An arginine on a loop, next to an alanine and an isoleucine, marks this site on the target, human signal-regulatory protein delta.

Target sequence: FHVQQTEMSQTVSTGESIILSCSVPNTLPNGPVLWFKGTGPNRKLIYNFKQGNFPRVKEIGDTTKPGNTDFSTRIREISLADAGTYYCVKFIKGRAIKEYQSGRGTQVFVTEQNPRPPKNRPAGRAGSRAHHDAHTCLSALPERNSTNYFVQPCCCLRLLGLTGLLSK

The starting design, an 86-residue minibinder: MGKPFEEMSFEEQKKELRRLMRRLGLTGEVLREAKKSNEAFMALFIRSYEILLYANGFDPDDEDVFATFLFLWYQIDPEDFALDND

Predicted complex (target, then binder):
Amino acid sequence: FHVQQTEMSQTVSTGESIILSCSVPNTLPNGPVLWFKGTGPNRKLIYNFKQGNFPRVKEIGDTTKPGNTDFSTRIREISLADAGTYYCVKFIKGRAIKEYQSGRGTQVFVTEQNPRPPKNRPAGRAGSRAHHDAHTCLSALPERNSTNYFVQPCCCLRLLGLTGLLSK
Amino acid sequence: MGKPFEEMSFEEQKKELRRLMRRLGLTGEVLREAKKSNEAFMALFIRSYEILLYANGFDPDDEDVFATFLFLWYQIDPEDFALDND
């Protein structure tokens, strides 16, 4: 019955994204899972899968699915301030509510080994992607559940604009 | 209030939690002492949550209410309570 963070450490460059892995047994009593940076009462809450506004953080899988065990999360736009150790923590609710178990932690090291040249505004009009559209009719791209779906893209509603999110 | 807790905005939820905590008698001093250890801080949360749950008729099986209180609990600044209780 263990909360598992499989990676003990990761190194990531500023500006990039990192995935923090966490698996929580579905046999544990009901209660939320939260991500924290640090330990103790002053630890910083990084993600709550139920509620809150966390602009740079998002879950990987569908945490509303019954029996879900995957509480991995992605943090984008990493900065030097994000360095530190991150903990996936299971809380339980019943007669006694308490923090049930913390994962062992994943230490994140951040480097600036991806230098970007100073931008002089050289007309980075990359925004003008006059490109395709119709196949976003379905945009199958965003569907990455771990089920074996390949299903139908038949009529995506082109909801579109999602393509831009994926291209970067 | 007119809406269920889970339909409130985050700022509304924070205000409501503070209001309820003051009705429990939580003060900045109590919160500062509890924050000296994770065990004490969680013990105070559990007692506060159970009293609020009972006093306001929240569904004890509603994970969203529990998770929201837990989320806001880690957002609490003891100084927000010092001016009203001291």

All structures and binding outcomes here are computer predictions, not measurements. Mutations are always in the binder.

Can E to V at position 50, with Y to V at position 74, be regarded as beneficial for engaging the target?

Result: No, the pair is predicted to be detrimental. The positions lie in helices 3 and 4, but neither design can be placed reliably on the target, so contacts offer no explanation. The start remains the running best.

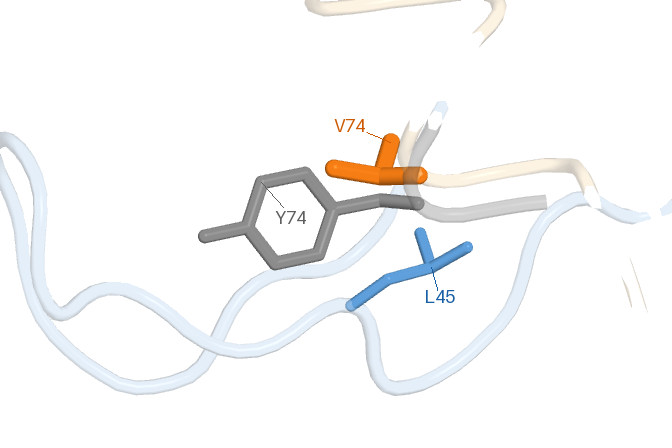
Y to V at position 74 near target L45, with the old side chain gray, the new orange and the target blue. Throughout, dashed lines are the polar contacts of just the one model drawn; the discussion ignores those that don't recur across predictions.

Claim: a variant with L to H at position 24, I to Q at 46 and Y to D at 54 binds about as well as the running best. True or false?

Result: False; predicted binding is far better, and this becomes the running best. A defined pose emerges. From helix 3, Q46 hydrogen-bonds to the backbone of target R95 and I97 and rests against A96, while D54 forms a salt bridge with that arginine. H24, in helix 1, makes no lasting contact. The helix 3 pair probably matters most, though no mutation is isolated.

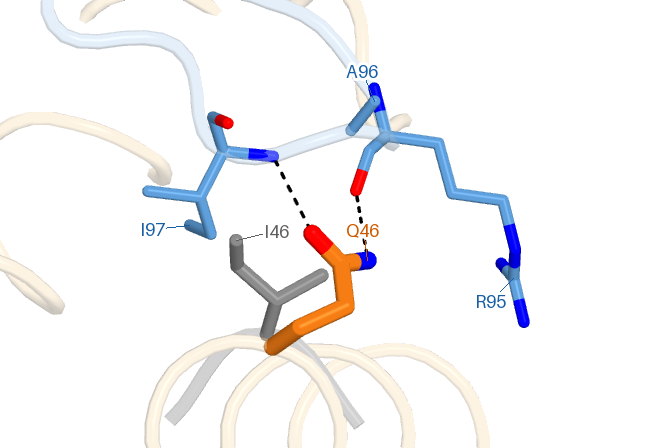
I to Q at position 46, with target R95, A96 and I97.

Give a verdict on Q to L at position 46 with D to W at 64: tighter, looser or the same binding?

Result: Far looser, as modelled. Leucine's side chain cannot hydrogen-bond and, in a different pose, meets the target around L157 instead. In helix 4, position 64 trades a salt bridge with target K50 for a hydrogen bond to Q51. Either loss could be responsible.

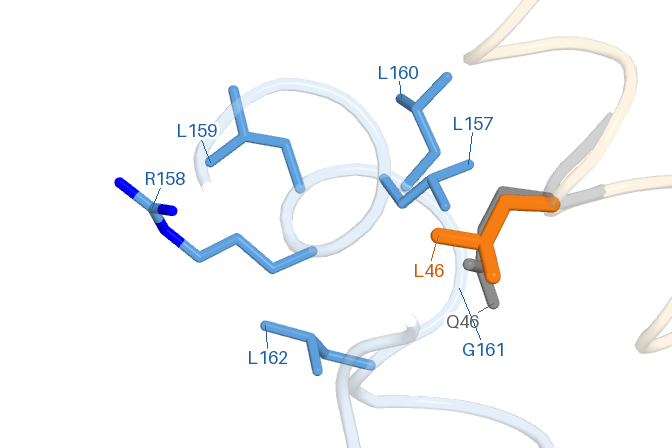
Q to L at position 46, with target L157 through L162.

Before I order N to W at position 38, does it hurt binding?

Result: No, it is predicted to be essentially neutral. The helix 3 asparagine only grazes target G40 and P41. Tryptophan lies against both in a different pose, without benefit, so N38 stays.

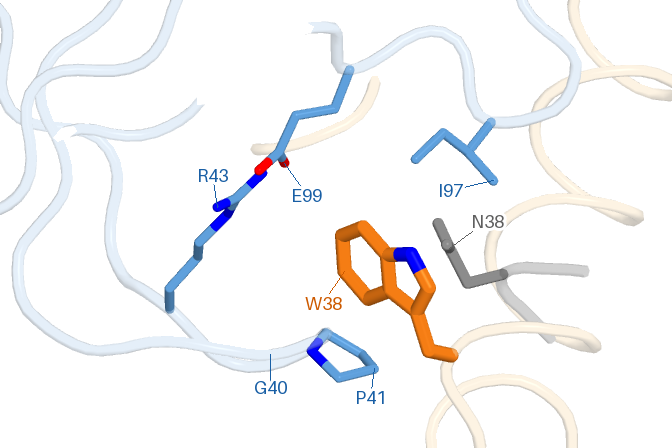
N to W at position 38, with target G40 and P41.

Does Q to F at position 46 benefit engagement of the target?

Result: No, predicted binding is far worse. Phenylalanine touches target I97, L159 and L162 but cannot supply glutamine's hydrogen bonds. The pose shifts, and binder Y49 loses its hold on target G94 and I97. This lone mutation suggests that the loop's backbone favors a polar partner.

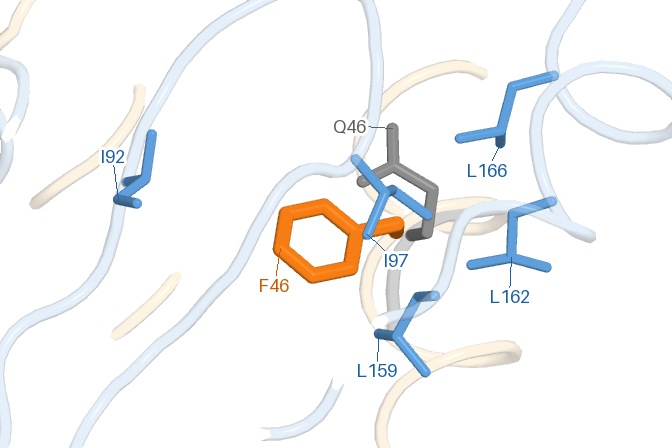
Q to F at position 46, with target I97, L159 and L162.

Claim: G to H at position 57, D to Y at 64 and Q to V at 75 together leave binding about unchanged. True or false?

Result: False; computed binding is far worse, in a different pose. Loop residue H57, like the glycine, has no stable partner. In helix 4, V75 meets target I97 instead of brushing L45, and Y64 lies against target P55 and P153. The salt bridge to target K50 is again lost, a plausible but unisolated cause.

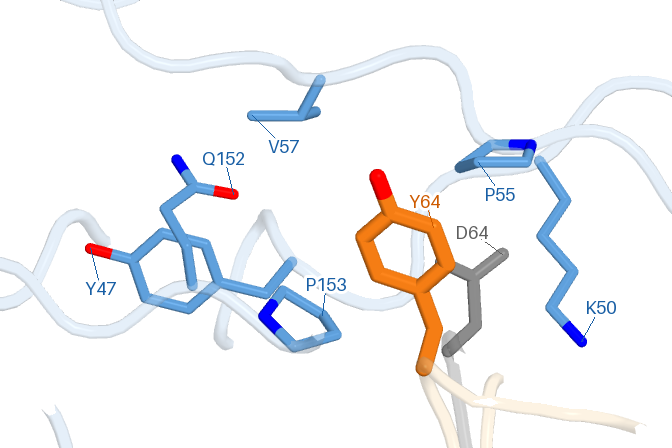
D to Y at position 64, with target K50, P55 and P153.

What is the verdict on L to I at position 26 with F to S at 71: tighter, looser or the same?

Result: Tighter in the prediction, and both join the running best. Loop position 26 makes no steady contact either way. In helix 4, F71 lies against target L45, Q51, G52, F54 and P153, whereas S71 hydrogen-bonds to target N48 and the Q51 backbone. The small polar residue may let the helix settle better, as binder L70 now reaches target P32.

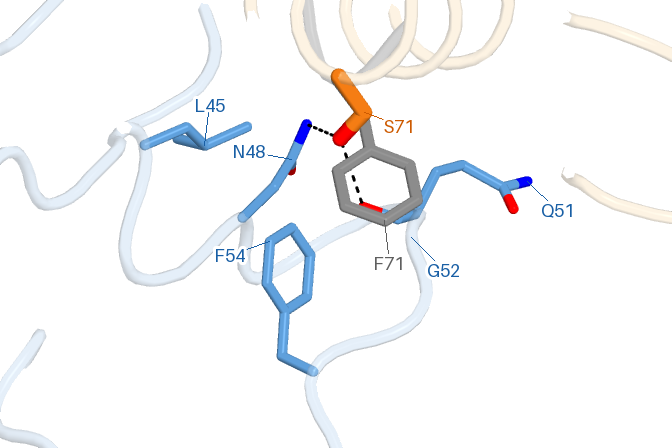
F to S at position 71, with target L45, N48 and Q51.

Before Q to N at position 46 and R to I at 47 go on the order sheet, do they hurt binding?

Result: Yes, predicted binding suffers. The shorter amide keeps the hydrogen bond to target I97 but loses the one to R95, perhaps for lack of reach. Its helix 3 neighbour, previously without a steady partner, touches target L166 as isoleucine and may share the blame.

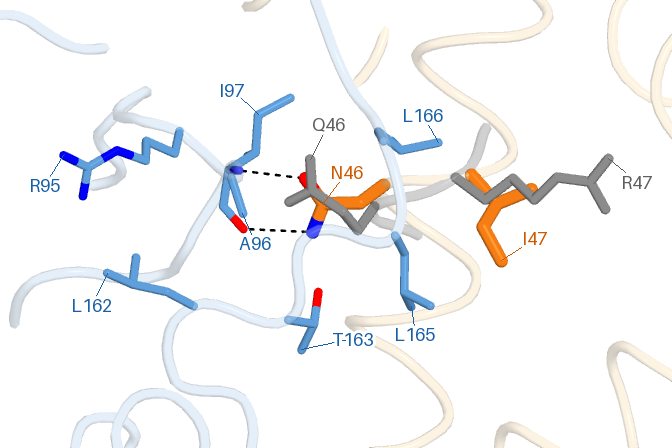
Q to N at position 46 and R to I at 47, with target R95, I97 and L166.

Can L to V at position 70 be considered beneficial?

Result: No, it is computed to be inconsequential, and L70 stays. This helix 4 position keeps target L34 and exchanges P32 and F91 for L45. The shifted pose loses binder Q46's hydrogen bonds, possibly offset by new contacts near the target's C-terminus.

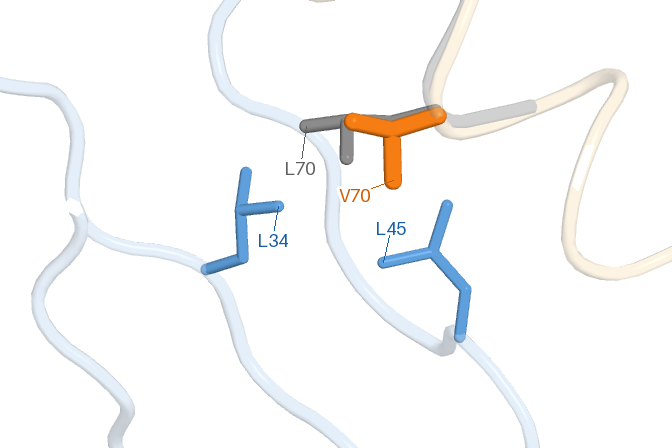
L to V at position 70, with target L34 and L45.

Claim: the variant with F to R at position 45 and the running best bind about equally. True or false?

Result: False; the variant is predicted to bind better and becomes the running best. Both side chains reach target I97 from helix 3, and arginine also sits near target R43, where like charges should repel. A shift brings binder F69 onto target I97, but the contacts do not clearly explain the gain.

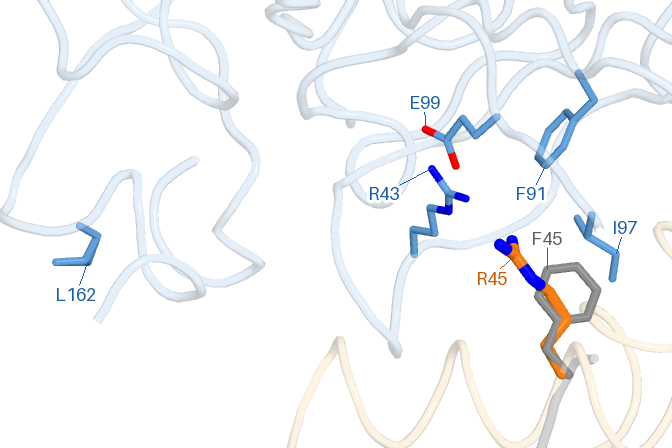
F to R at position 45, with target R43, I97 and E99.

Give a verdict on M to K at position 42 with F to Y at 69: tighter, looser or the same?

Result: About the same, as modelled, so neither is kept. In helix 3, lysine gives up only a glancing contact with target E99. In helix 4, either ring covers target I97.

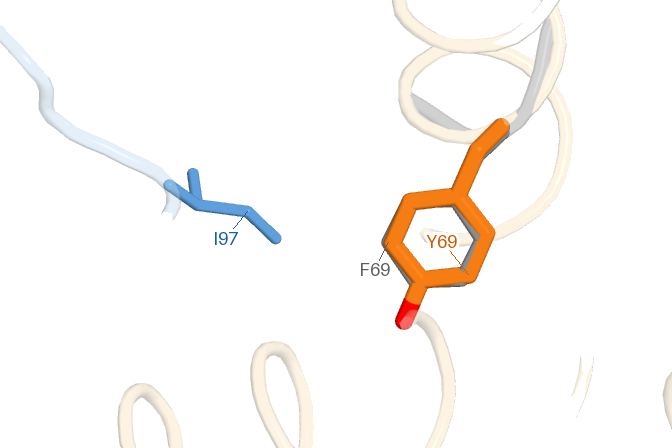
F to Y at position 69, with target I97.

Before I order N to D at position 38 with D to K at 77, do they hurt binding?

Result: No, the expected effect is essentially neutral, and the running best stands. Aspartate rests on target P41 as the similarly shaped asparagine does, and loop position 77 has no regular partner in either design.

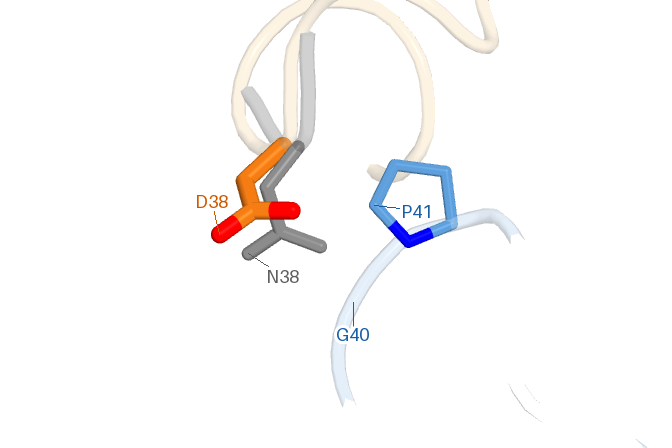
N to D at position 38, with target G40 and P41.

Is T to S at position 68, with Y to Q at 74, beneficial for engagement?

Result: No, this helix 4 pair is predicted to be detrimental. Serine preserves the hydrogen bond to target Q51. Glutamine still touches target F36 and L45, but bonds to R43's backbone and no longer packs against that residue. Losing the aromatic ring seems the likelier cause.

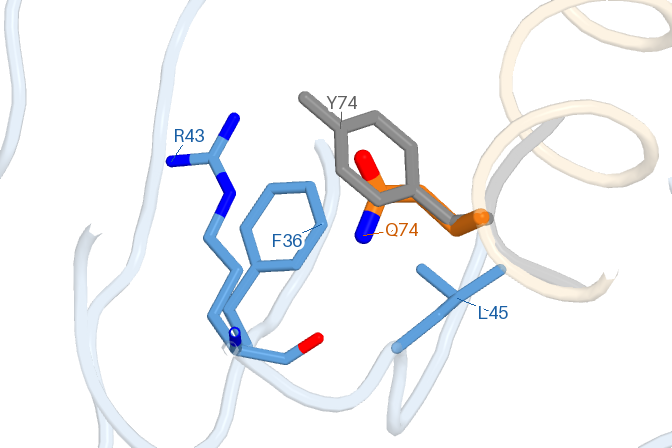
Y to Q at position 74, with target F36, R43 and L45.

Claim: F to M at position 41 with L to F at 70 matches the running best. True or false?

Result: False; modelled binding is worse. Position 41, in helix 3, stays on target P41. F70 adds target F36 and I97 to L34 and F91, but the pose shifts and binder D61 and F66 lose target K93 and I92, respectively. Crowding is possible, though either mutation could be responsible.

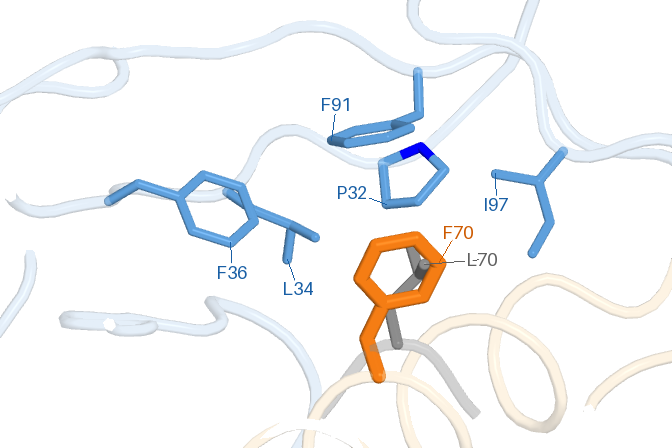
L to F at position 70, with target L34, F36, F91 and I97.

The overall best carries H24, I26, R45, Q46, D54 and S71, and is predicted to bind far better than the start.

Its sequence: MGKPFEEMSFEEQKKELRRLMRRHGITGEVLREAKKSNEAFMALRQRSYEILLDANGFDPDDEDVFATFLSLWYQIDPEDFALDND

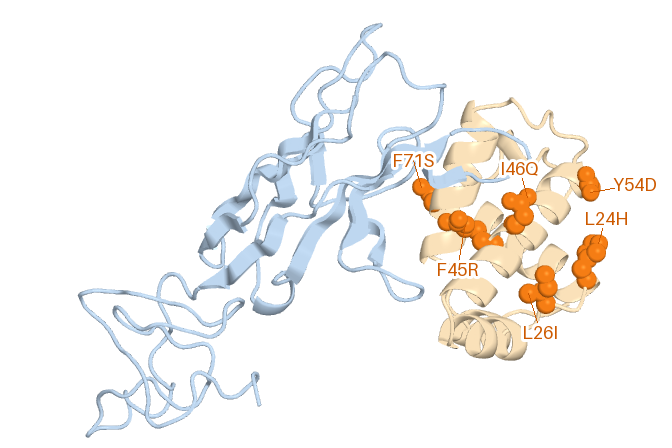
The final complex, with the target pale blue, the binder pale orange and side chains that differ from the start as orange spheres.

The predictions favor a binder that grips the target's R95 loop from helix 3, with glutamine at 46 for the backbone, an acid at 54 for the charge, and Y49 packing alongside. Arginine outperforms phenylalanine at 45, for unclear reasons. In helix 4, they favor hydrophobic F66 and a moderately sized aliphatic residue at 70 over the target's L34 and F91 patch, a small polar residue at 71 facing target N48, and tyrosine at 74 against target F36, R43 and L45.

They argue most clearly against a hydrophobic residue at 46. Less certainly, because the mutations come in combination, they disfavor a shorter amide at 46, aromatics at 64 or 70, and losing the ring at 74.